The target was the thiamine biosynthesis protein ThiS from Chloroflexota: MISLKVNGKIQEIQEGKTIYELIIGYGLTTKYLAVAHNGEIIDSNQFNTITLSDGDNLEIVQPVGGG

The starting binder was an antibody Fv, numbered sequentially along each chain: VH: QVQLVQSGAEVKKPGSSVKVSCKASGGSISDLYISWVRQAPGQGLEWMGWIFHYIALENYAQKFQGRVIITADESSNTAYMELNSLKSEDTAVYYCAKMMMIRPSPNSEQYVLVLDIWGQGTMVTVSS VL: DIVLTQTPLSLPVSLGDQASISCRSSQSLVDDDGNTLLHWYLQKPGQSPKLLIYKASNRASGVPDRFSGSGSGTDFTLKISRVEAEDLGVYFCSQLDYTTPPTFGAGTKLELK

Folding the sequences together gives this model.
Amino acid sequence: MISLKVNGKIQEIQEGKTIYELIIGYGLTTKYLAVAHNGEIIDSNQFNTITLSDGDNLEIVQPVGGG
Amino acid sequence: QVQLVQSGAEVKKPGSSVKVSCKASGGSISDLYISWVRQAPGQGLEWMGWIFHYIALENYAQKFQGRVIITADESSNTAYMELNSLKSEDTAVYYCAKMMMIRPSPNSEQYVLVLDIWGQGTMVTVSS
Amino acid sequence: DIVLTQTPLSLPVSLGDQASISCRSSQSLVDDDGNTLLHWYLQKPGQSPKLLIYKASNRASGVPDRFSGSGSGTDFTLKISRVEAEDLGVYFCSQLDYTTPPTFGAGTKLELK
Repeated sequence: MISLKVNGKIQEIQEGKTIYELIIGYGLTTKYLAVAHNGEIIDSNQFNTITLSDGDNLEIVQPVGGG
Repeated sequence: QVQLVQSGAEVKKPGSSVKVSCKASGGSISDLYISWVRQAPGQGLEWMGWIFHYIALENYAQKFQGRVIITADESSNTAYMELNSLKSEDTAVYYCAKMMMIRPSPNSEQYVLVLDIWGQGTMVTVSS
Repeated sequence: DIVLTQTPLSLPVSLGDQASISCRSSQSLVDDDGNTLLHWYLQKPGQSPKLLIYKASNRASGVPDRFSGSGSGTDFTLKISRVEAEDLGVYFCSQLDYTTPPTFGAGTKLELK
């Protein structure tokens, strides 16, 4: 288990998960999401290549579409 | 089984604010996607926004951006919708509703969303 | 926004009749995985909406088999094979997706002649 922040809230997740796997686990689509990983904007094609680490900070927003 | 119970009817003057509550039972409010939908008398349904409190994710319909605030309080297991700067056109029944997320197949990369459990509704009347 | 257009707006029937309600979408409601994102609700007088059909054709739990939904793309139909008194009310189609704001049809009132 690792601990990270998502939109300022502490989350406990299994080791080895990617950003993509986390997003899907919340029931979100990867379309029209903006994601910052430790302050860096991540292109959607990188979501499944970045493995989450203990102490990571994610910011997830939907800038268009779903309201 | 999740149930949603809303606060009672309110009568408000133009320019004031209203805060409608939606208390969940049979599940934690933090684990639910809660939408707010309104229905003006004799009219159809209009989506206002939703919240997923677990990750502090919120979305608002463009029409209501800047006037609506959707929140949740985990300790009371209650979601709230606050609508500011009320106008007579805001007279409506306001519903909270839980989203059900359906994974159509094991290989699906996204869920199908539908509003399956609705609160009983809260009548808000705006008149001078 | 996706506009859903229902016809008719009022549908007078006799008990035992077959009823048919149409919903047309301004754009395709098929997602990237091929799922149809069109749902139907029934709002009985004085009640909140209740889910009736999801994904165009799947009955929600407890919904009688006299209700059936069909269609794909932009044209959808809800049918009631034998109208019963408990079926009276307003029927709404809806679409709900992450990529667009959720929208609803204006409703079809199923009422006795």

The site combined target strand residues V6, K9, Q11 and V61, helical Y26, the loop from G27 to Y32, and the tail from Q62 onward. Heavy-chain CDR-H2 faced the strands and Y26, while CDR-H3 and the light chain met the loop. All structures and outcomes here were computed, and none was measured in an assay.

## Mutant 1

Heavy-chain H53Y and N59Q were combined with light-chain P101L. H53 had hydrogen-bonded to target K9 and N59 to target Q62, while P101 grazed target G65. The mutant's predicted hold was looser than that of the starting sequence. No reliable pose emerged, so the cause could not be traced.

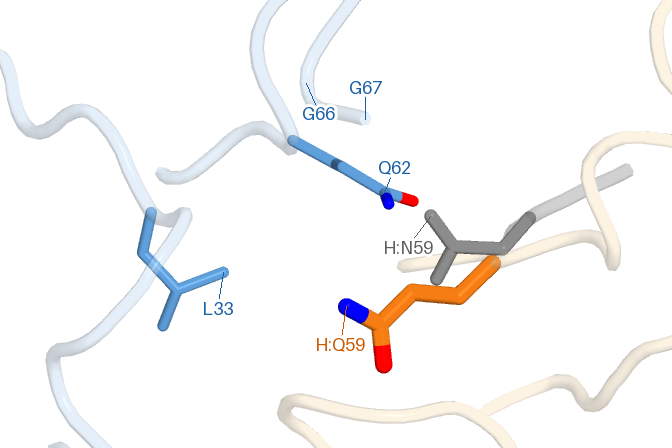
Heavy-chain N59Q beside target L33, Q62, G66 and G67, with the old side chain gray, the new one orange and the target blue. Throughout, dashed lines are the polar contacts of just the one model drawn; the text counts only contacts that most of the models share.

## Mutant 2

Heavy-chain M101K accompanied light-chain Y98Q and T100S. M101 had brushed target G27, and T100 target G65 and G66. Y98 had hydrogen-bonded to the target's G27 backbone and rested on L28 and T29.

The set appeared highly beneficial to predicted binding and became the parent sequence. K101 bonded to the target's G25 backbone, Q98 kept the tyrosine's contacts while adding a bond to the T29 backbone, and S100 made no lasting contact. Elsewhere, heavy-chain W50 met target Q62 and E109 bonded to target Y20. Flexible hydrogen-bond donors probably suited the exposed backbone, though no mutation could be credited individually.

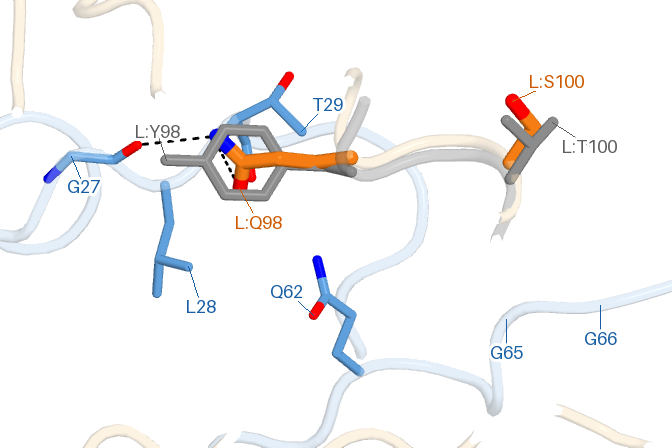
Light-chain Y98Q and T100S near target G27, L28, T29, Q62, G65 and G66.

## Mutant 3

Heavy-chain Y111S replaced a ring that lay against target G27. Interaction was predicted to be disfavoured relative to the parent sequence, which was retained. Serine scarcely reached G27, and was probably too small to cover the flat backbone that glycine exposes.

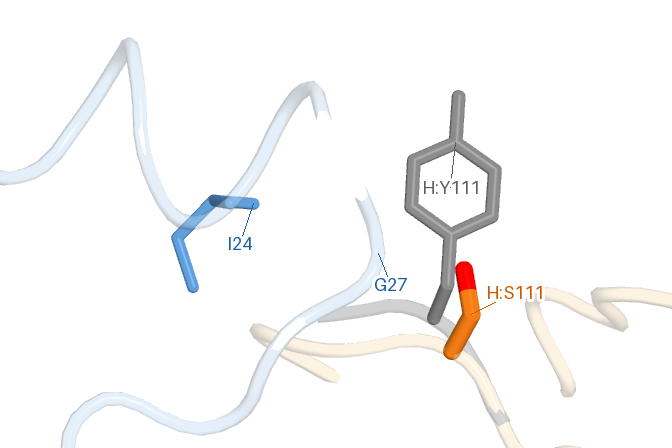
Heavy-chain Y111S near target I24 and G27.

## Mutant 4

Heavy-chain H53D was paired with light-chain L96N. H53 had bonded to target K9 through both backbone and side chain, whereas L96 had no stable contact.

The modelled hold was firmer, and this mutant became the parent sequence. D53 kept the backbone bond and formed a salt bridge with K9, while N96 grazed target G67. Charge pairing plausibly helped, although it was not tested alone and heavy-chain E74 lost its own bridge to K9. The heavy-chain W50 contact with target Q62 and the Y54 side-chain bond to target Q11 also disappeared.

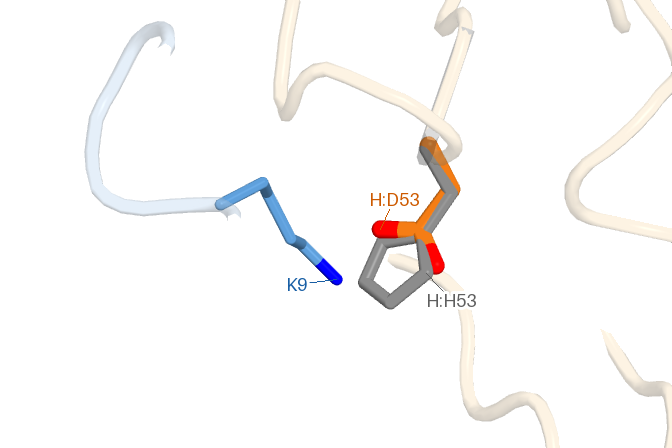
Heavy-chain H53D beside target K9.

## Mutant 5

Heavy-chain Y54N came with light-chain P102L. Y54 had lain against target Q11 and Y26, its backbone bonded to Q11, and P102 had touched target G66. The pair appeared inconsequential for predicted binding and was not adopted. N54 traded ring packing for a side-chain bond to Q11, and L102 rested on target G67. The gains may have offset the losses.

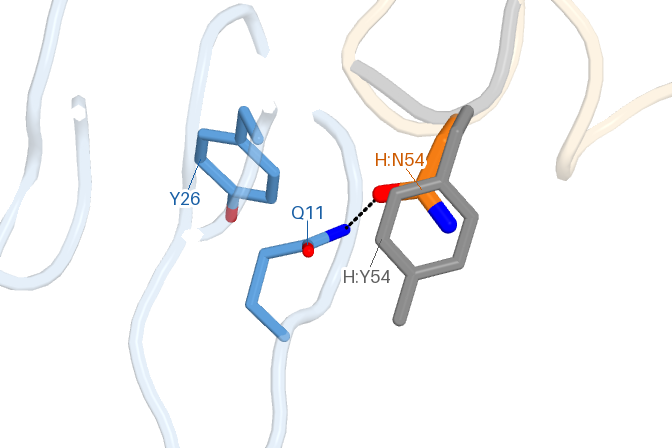
Heavy-chain Y54N beside target Q11 and Y26.

## Mutant 6

Heavy-chain I55L altered a residue seated against target V6 and Y26, its backbone bonded to N7. Interaction was predicted to be strongly disfavoured, and the parent sequence stood. The complex could not be placed with confidence. Leucine differs from isoleucine only in branching, suggesting that shape mattered beyond hydrophobicity.

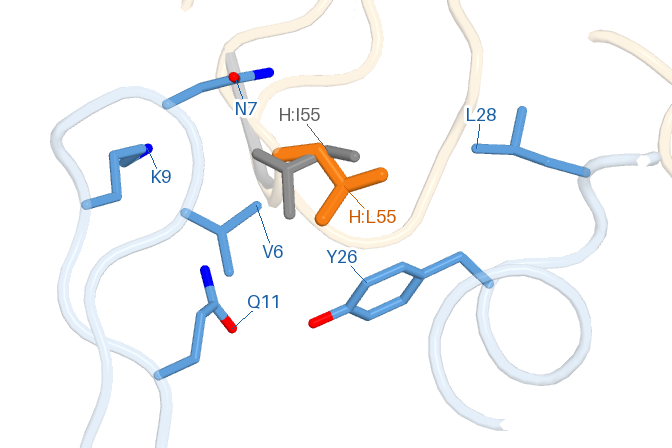
Heavy-chain I55L among target V6, N7, K9, Q11, Y26 and L28.

## Mutant 7

Heavy-chain Y54T, I55F and A56V changed neighbours that had touched target Q11 and Y26, V6 and Y26, and K9, respectively. The computed hold was much looser than that of the parent sequence, which was kept.

F55 reached further, to target L22, L28 and I60, V56 added target N7, and heavy-chain E74 regained its bridge to K9. However, T54 no longer packed on Q11, and heavy-chain L57 left target V61. The added bulk may have disturbed the loop's seating.

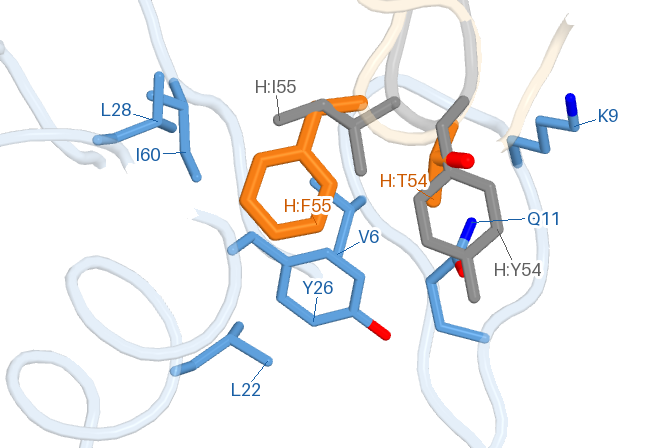
Heavy-chain I55F and Y54T among target V6, K9, Q11, L22, Y26, L28 and I60.

## Mutant 8

Heavy-chain I55P and E109D replaced the isoleucine on target V6 and Y26 and a glutamate skimming target I24 and G27. They appeared severely detrimental to predicted binding and were dropped. No dependable pose was found. Proline, which constrains the backbone and lacks an amide hydrogen, may have disrupted the bond to target N7.

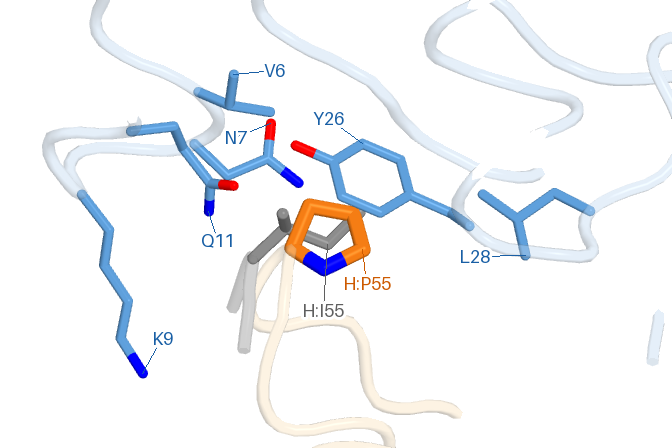
Heavy-chain I55P among target V6, N7, K9, Q11, Y26 and L28.

## Mutant 9

Heavy-chain Y54I and Q110E changed the ring on target Q11 and Y26 and a glutamine lying along target G27 to T29. Interaction was expected to be disfavoured, leaving the parent sequence in place. I54 retained only its backbone bond, and E110 bonded to T29 but withdrew from G27 and L28. The new bond apparently did not repay the lost packing.

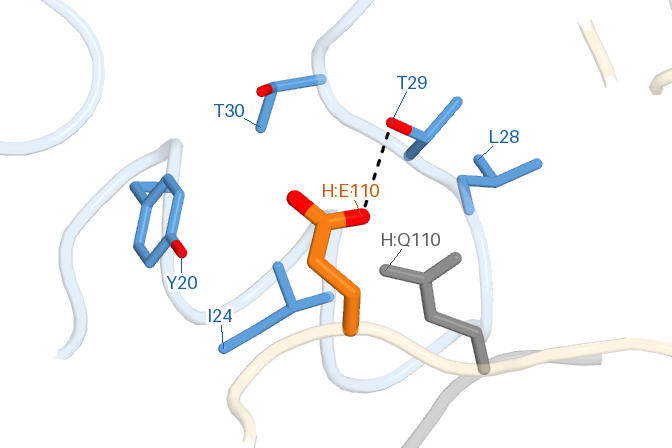
Heavy-chain Q110E near target Y20, I24, L28, T29 and T30, with the old binder superposed on the new pose.

## Mutant 10

Heavy-chain Y54R, Q110M and Y111F were made together. Y54 had covered target Q11 and Y26, Q110 had lined target G27 to T29, and Y111 had packed on G27 with a bond between their backbones.

The predicted hold was far looser, so the parent sequence remained. The binder shifted: R54 lost Y26, M110 kept only T29, F111 hardly met G27, and heavy-chain L57 left target V61. These scattered losses suggested a poorer overall fit.

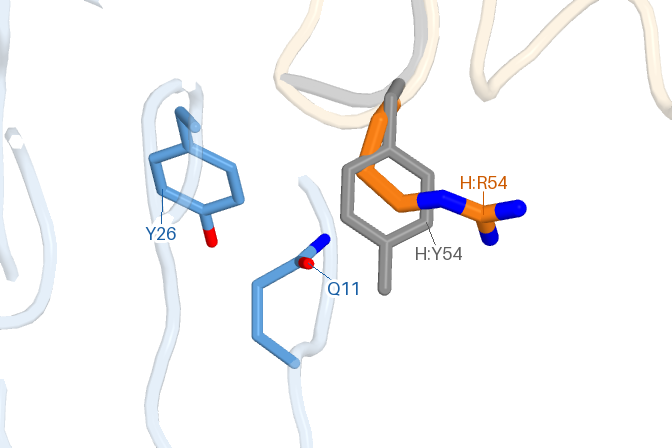
Heavy-chain Y54R beside target Q11 and Y26.

## Mutant 11

Heavy-chain Q110E and Y111T, at positions facing the target's G27 loop, joined light-chain Q98F, where glutamine now rested on target Y32. The combination appeared detrimental to modelled binding and was set aside. T111 bonded to the G27 backbone without packing there, E110 only brushed the loop, and F98 touched target Y32 and Q62. Thinner coverage of G27 was a plausible cause.

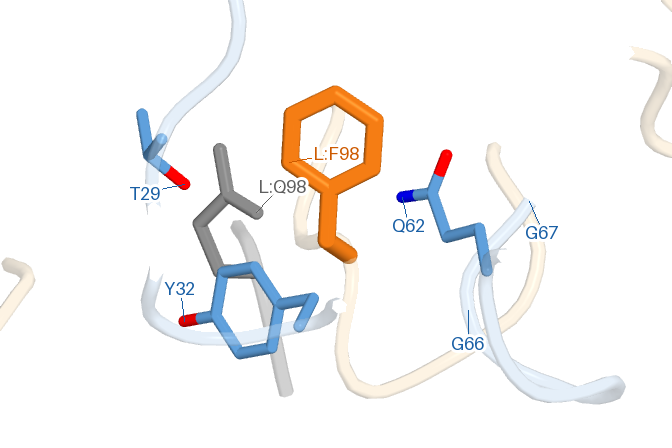
Light-chain Q98F near target T29, Y32, Q62, G66 and G67.

## Mutant 12

Heavy-chain I55V and N59H altered the contact with target V6 and Y26 and the hydrogen bond to target Q62. Interaction was predicted to be heavily disfavoured, and neither was kept. V55 preserved the isoleucine's partners, but H59 lost the bond, the pose moved, and heavy-chain L57 parted from target V61. Either the smaller side chain or the missing bond could have been responsible.

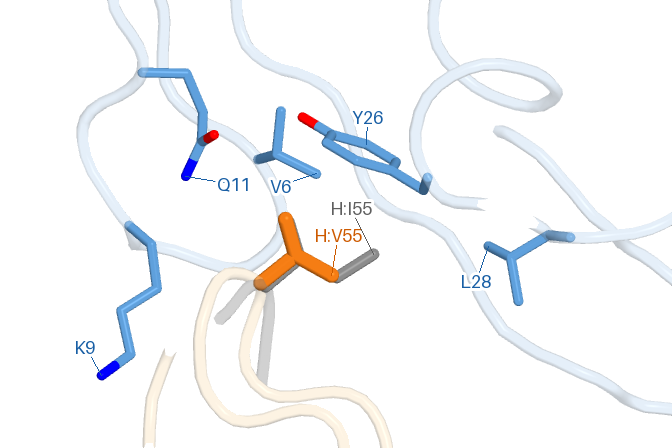
Heavy-chain I55V among target V6, K9, Q11, Y26 and L28.

## Mutant 13

Heavy-chain I55L and E58D were combined with light-chain S100K. I55 had sat on target V6 and Y26, E58 had no regular partner, and S100 grazed target G65. The computed hold was much looser, and the parent sequence stood. The pose was again uncertain, which I55L alone could have explained.

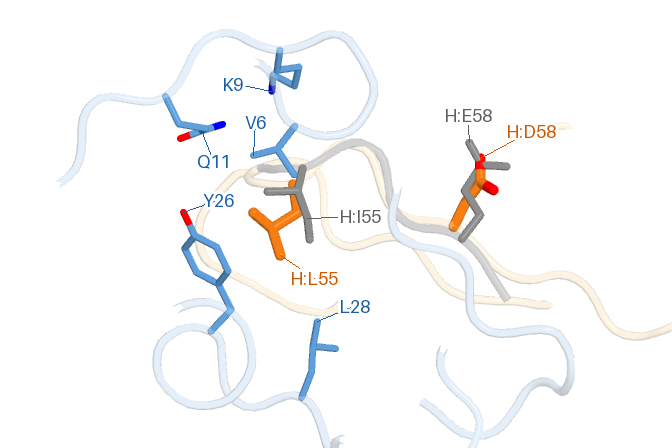
Heavy-chain I55L and E58D, shown with target V6, K9, Q11, Y26 and L28.

## Mutant 14

Light-chain D97V replaced an aspartate with no consistent target contact. It appeared beneficial to predicted binding and entered the parent sequence. V97 only brushed target G67, but heavy-chain Y54 regained its side-chain bond to target Q11, and heavy-chain N59 and K101 bonded to the backbones of target Q62 and G25. Valine's own contact did not explain the gain; removing a negative charge near the target's C-terminus may have helped.

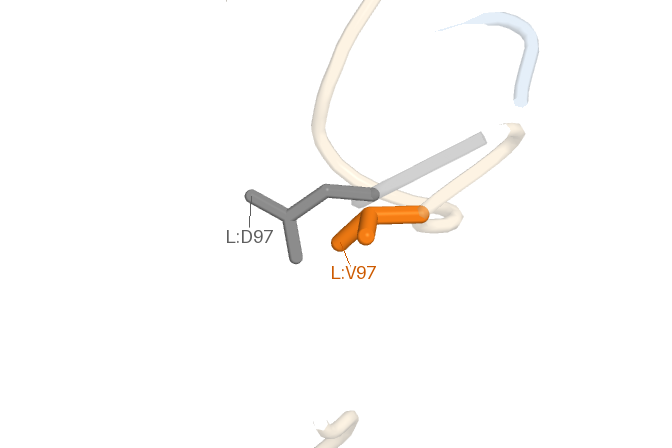
Light-chain D97V, with the old binder superposed on the new pose and no target residue close enough to draw.

## Mutant 15

Heavy-chain I55M and E109P replaced the isoleucine against target V6 and Y26 and a glutamate now skimming target Y20 and I24. Interaction was predicted to be sharply disfavoured, and both were discarded. No trustworthy pose resulted. Unbranched methionine may have fitted poorly, or proline may have distorted CDR-H3.

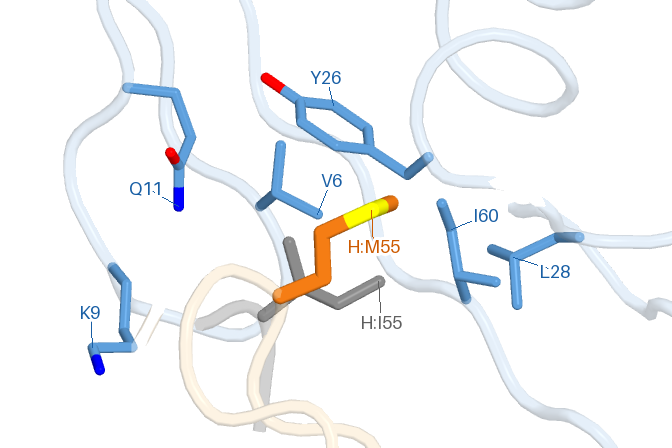
Heavy-chain I55M among target V6, K9, Q11, Y26, L28 and I60.

## What the predictions favoured

Mutant 14 was best overall, with a confidently modelled interface and far stronger predicted binding than the start. It carried heavy-chain H53D and M101K and light-chain L96N, D97V, Y98Q and T100S.

Its sequence was: VH: QVQLVQSGAEVKKPGSSVKVSCKASGGSISDLYISWVRQAPGQGLEWMGWIFDYIALENYAQKFQGRVIITADESSNTAYMELNSLKSEDTAVYYCAKMMKIRPSPNSEQYVLVLDIWGQGTMVTVSS VL: DIVLTQTPLSLPVSLGDQASISCRSSQSLVDDDGNTLLHWYLQKPGQSPKLLIYKASNRASGVPDRFSGSGSGTDFTLKISRVEAEDLGVYFCSQNVQTSPPTFGAGTKLELK

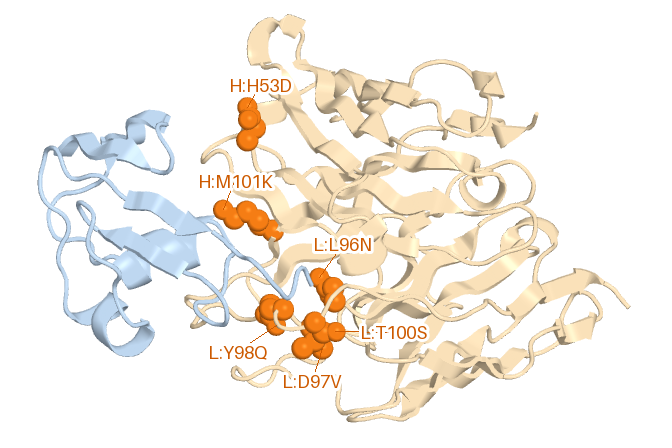
The whole final complex, with the target pale blue, the binder pale orange and side chains differing from the start as orange spheres.

In the heavy chain, the predictions favoured isoleucine at 55 against target V6 and Y26, within a hydrophobic patch completed by Y33, F52 and L57 over target Y26, L28 and V61. Around it they favoured an acid at 53 for target K9, tyrosine or possibly asparagine at 54 for Q11, and asparagine at 59 for Q62. Lysine at 101 suited the target's G25 backbone, and tyrosine at 111 covered G27.

In the light chain, D32 paired with target K31 and T99 rested on K31 and Y32. Uncharged residues from 96 to 102 suited the target's tail, with N96 and P102 packing against it and Q98 and S100 bonding backbone to backbone with target G66 and G67.

The predictions argued most clearly against replacing heavy-chain I55, even conservatively, and against shrinking heavy-chain Y111. Replacements of heavy-chain N59 and Q110 were also disfavoured, though only ever tested alongside other mutations.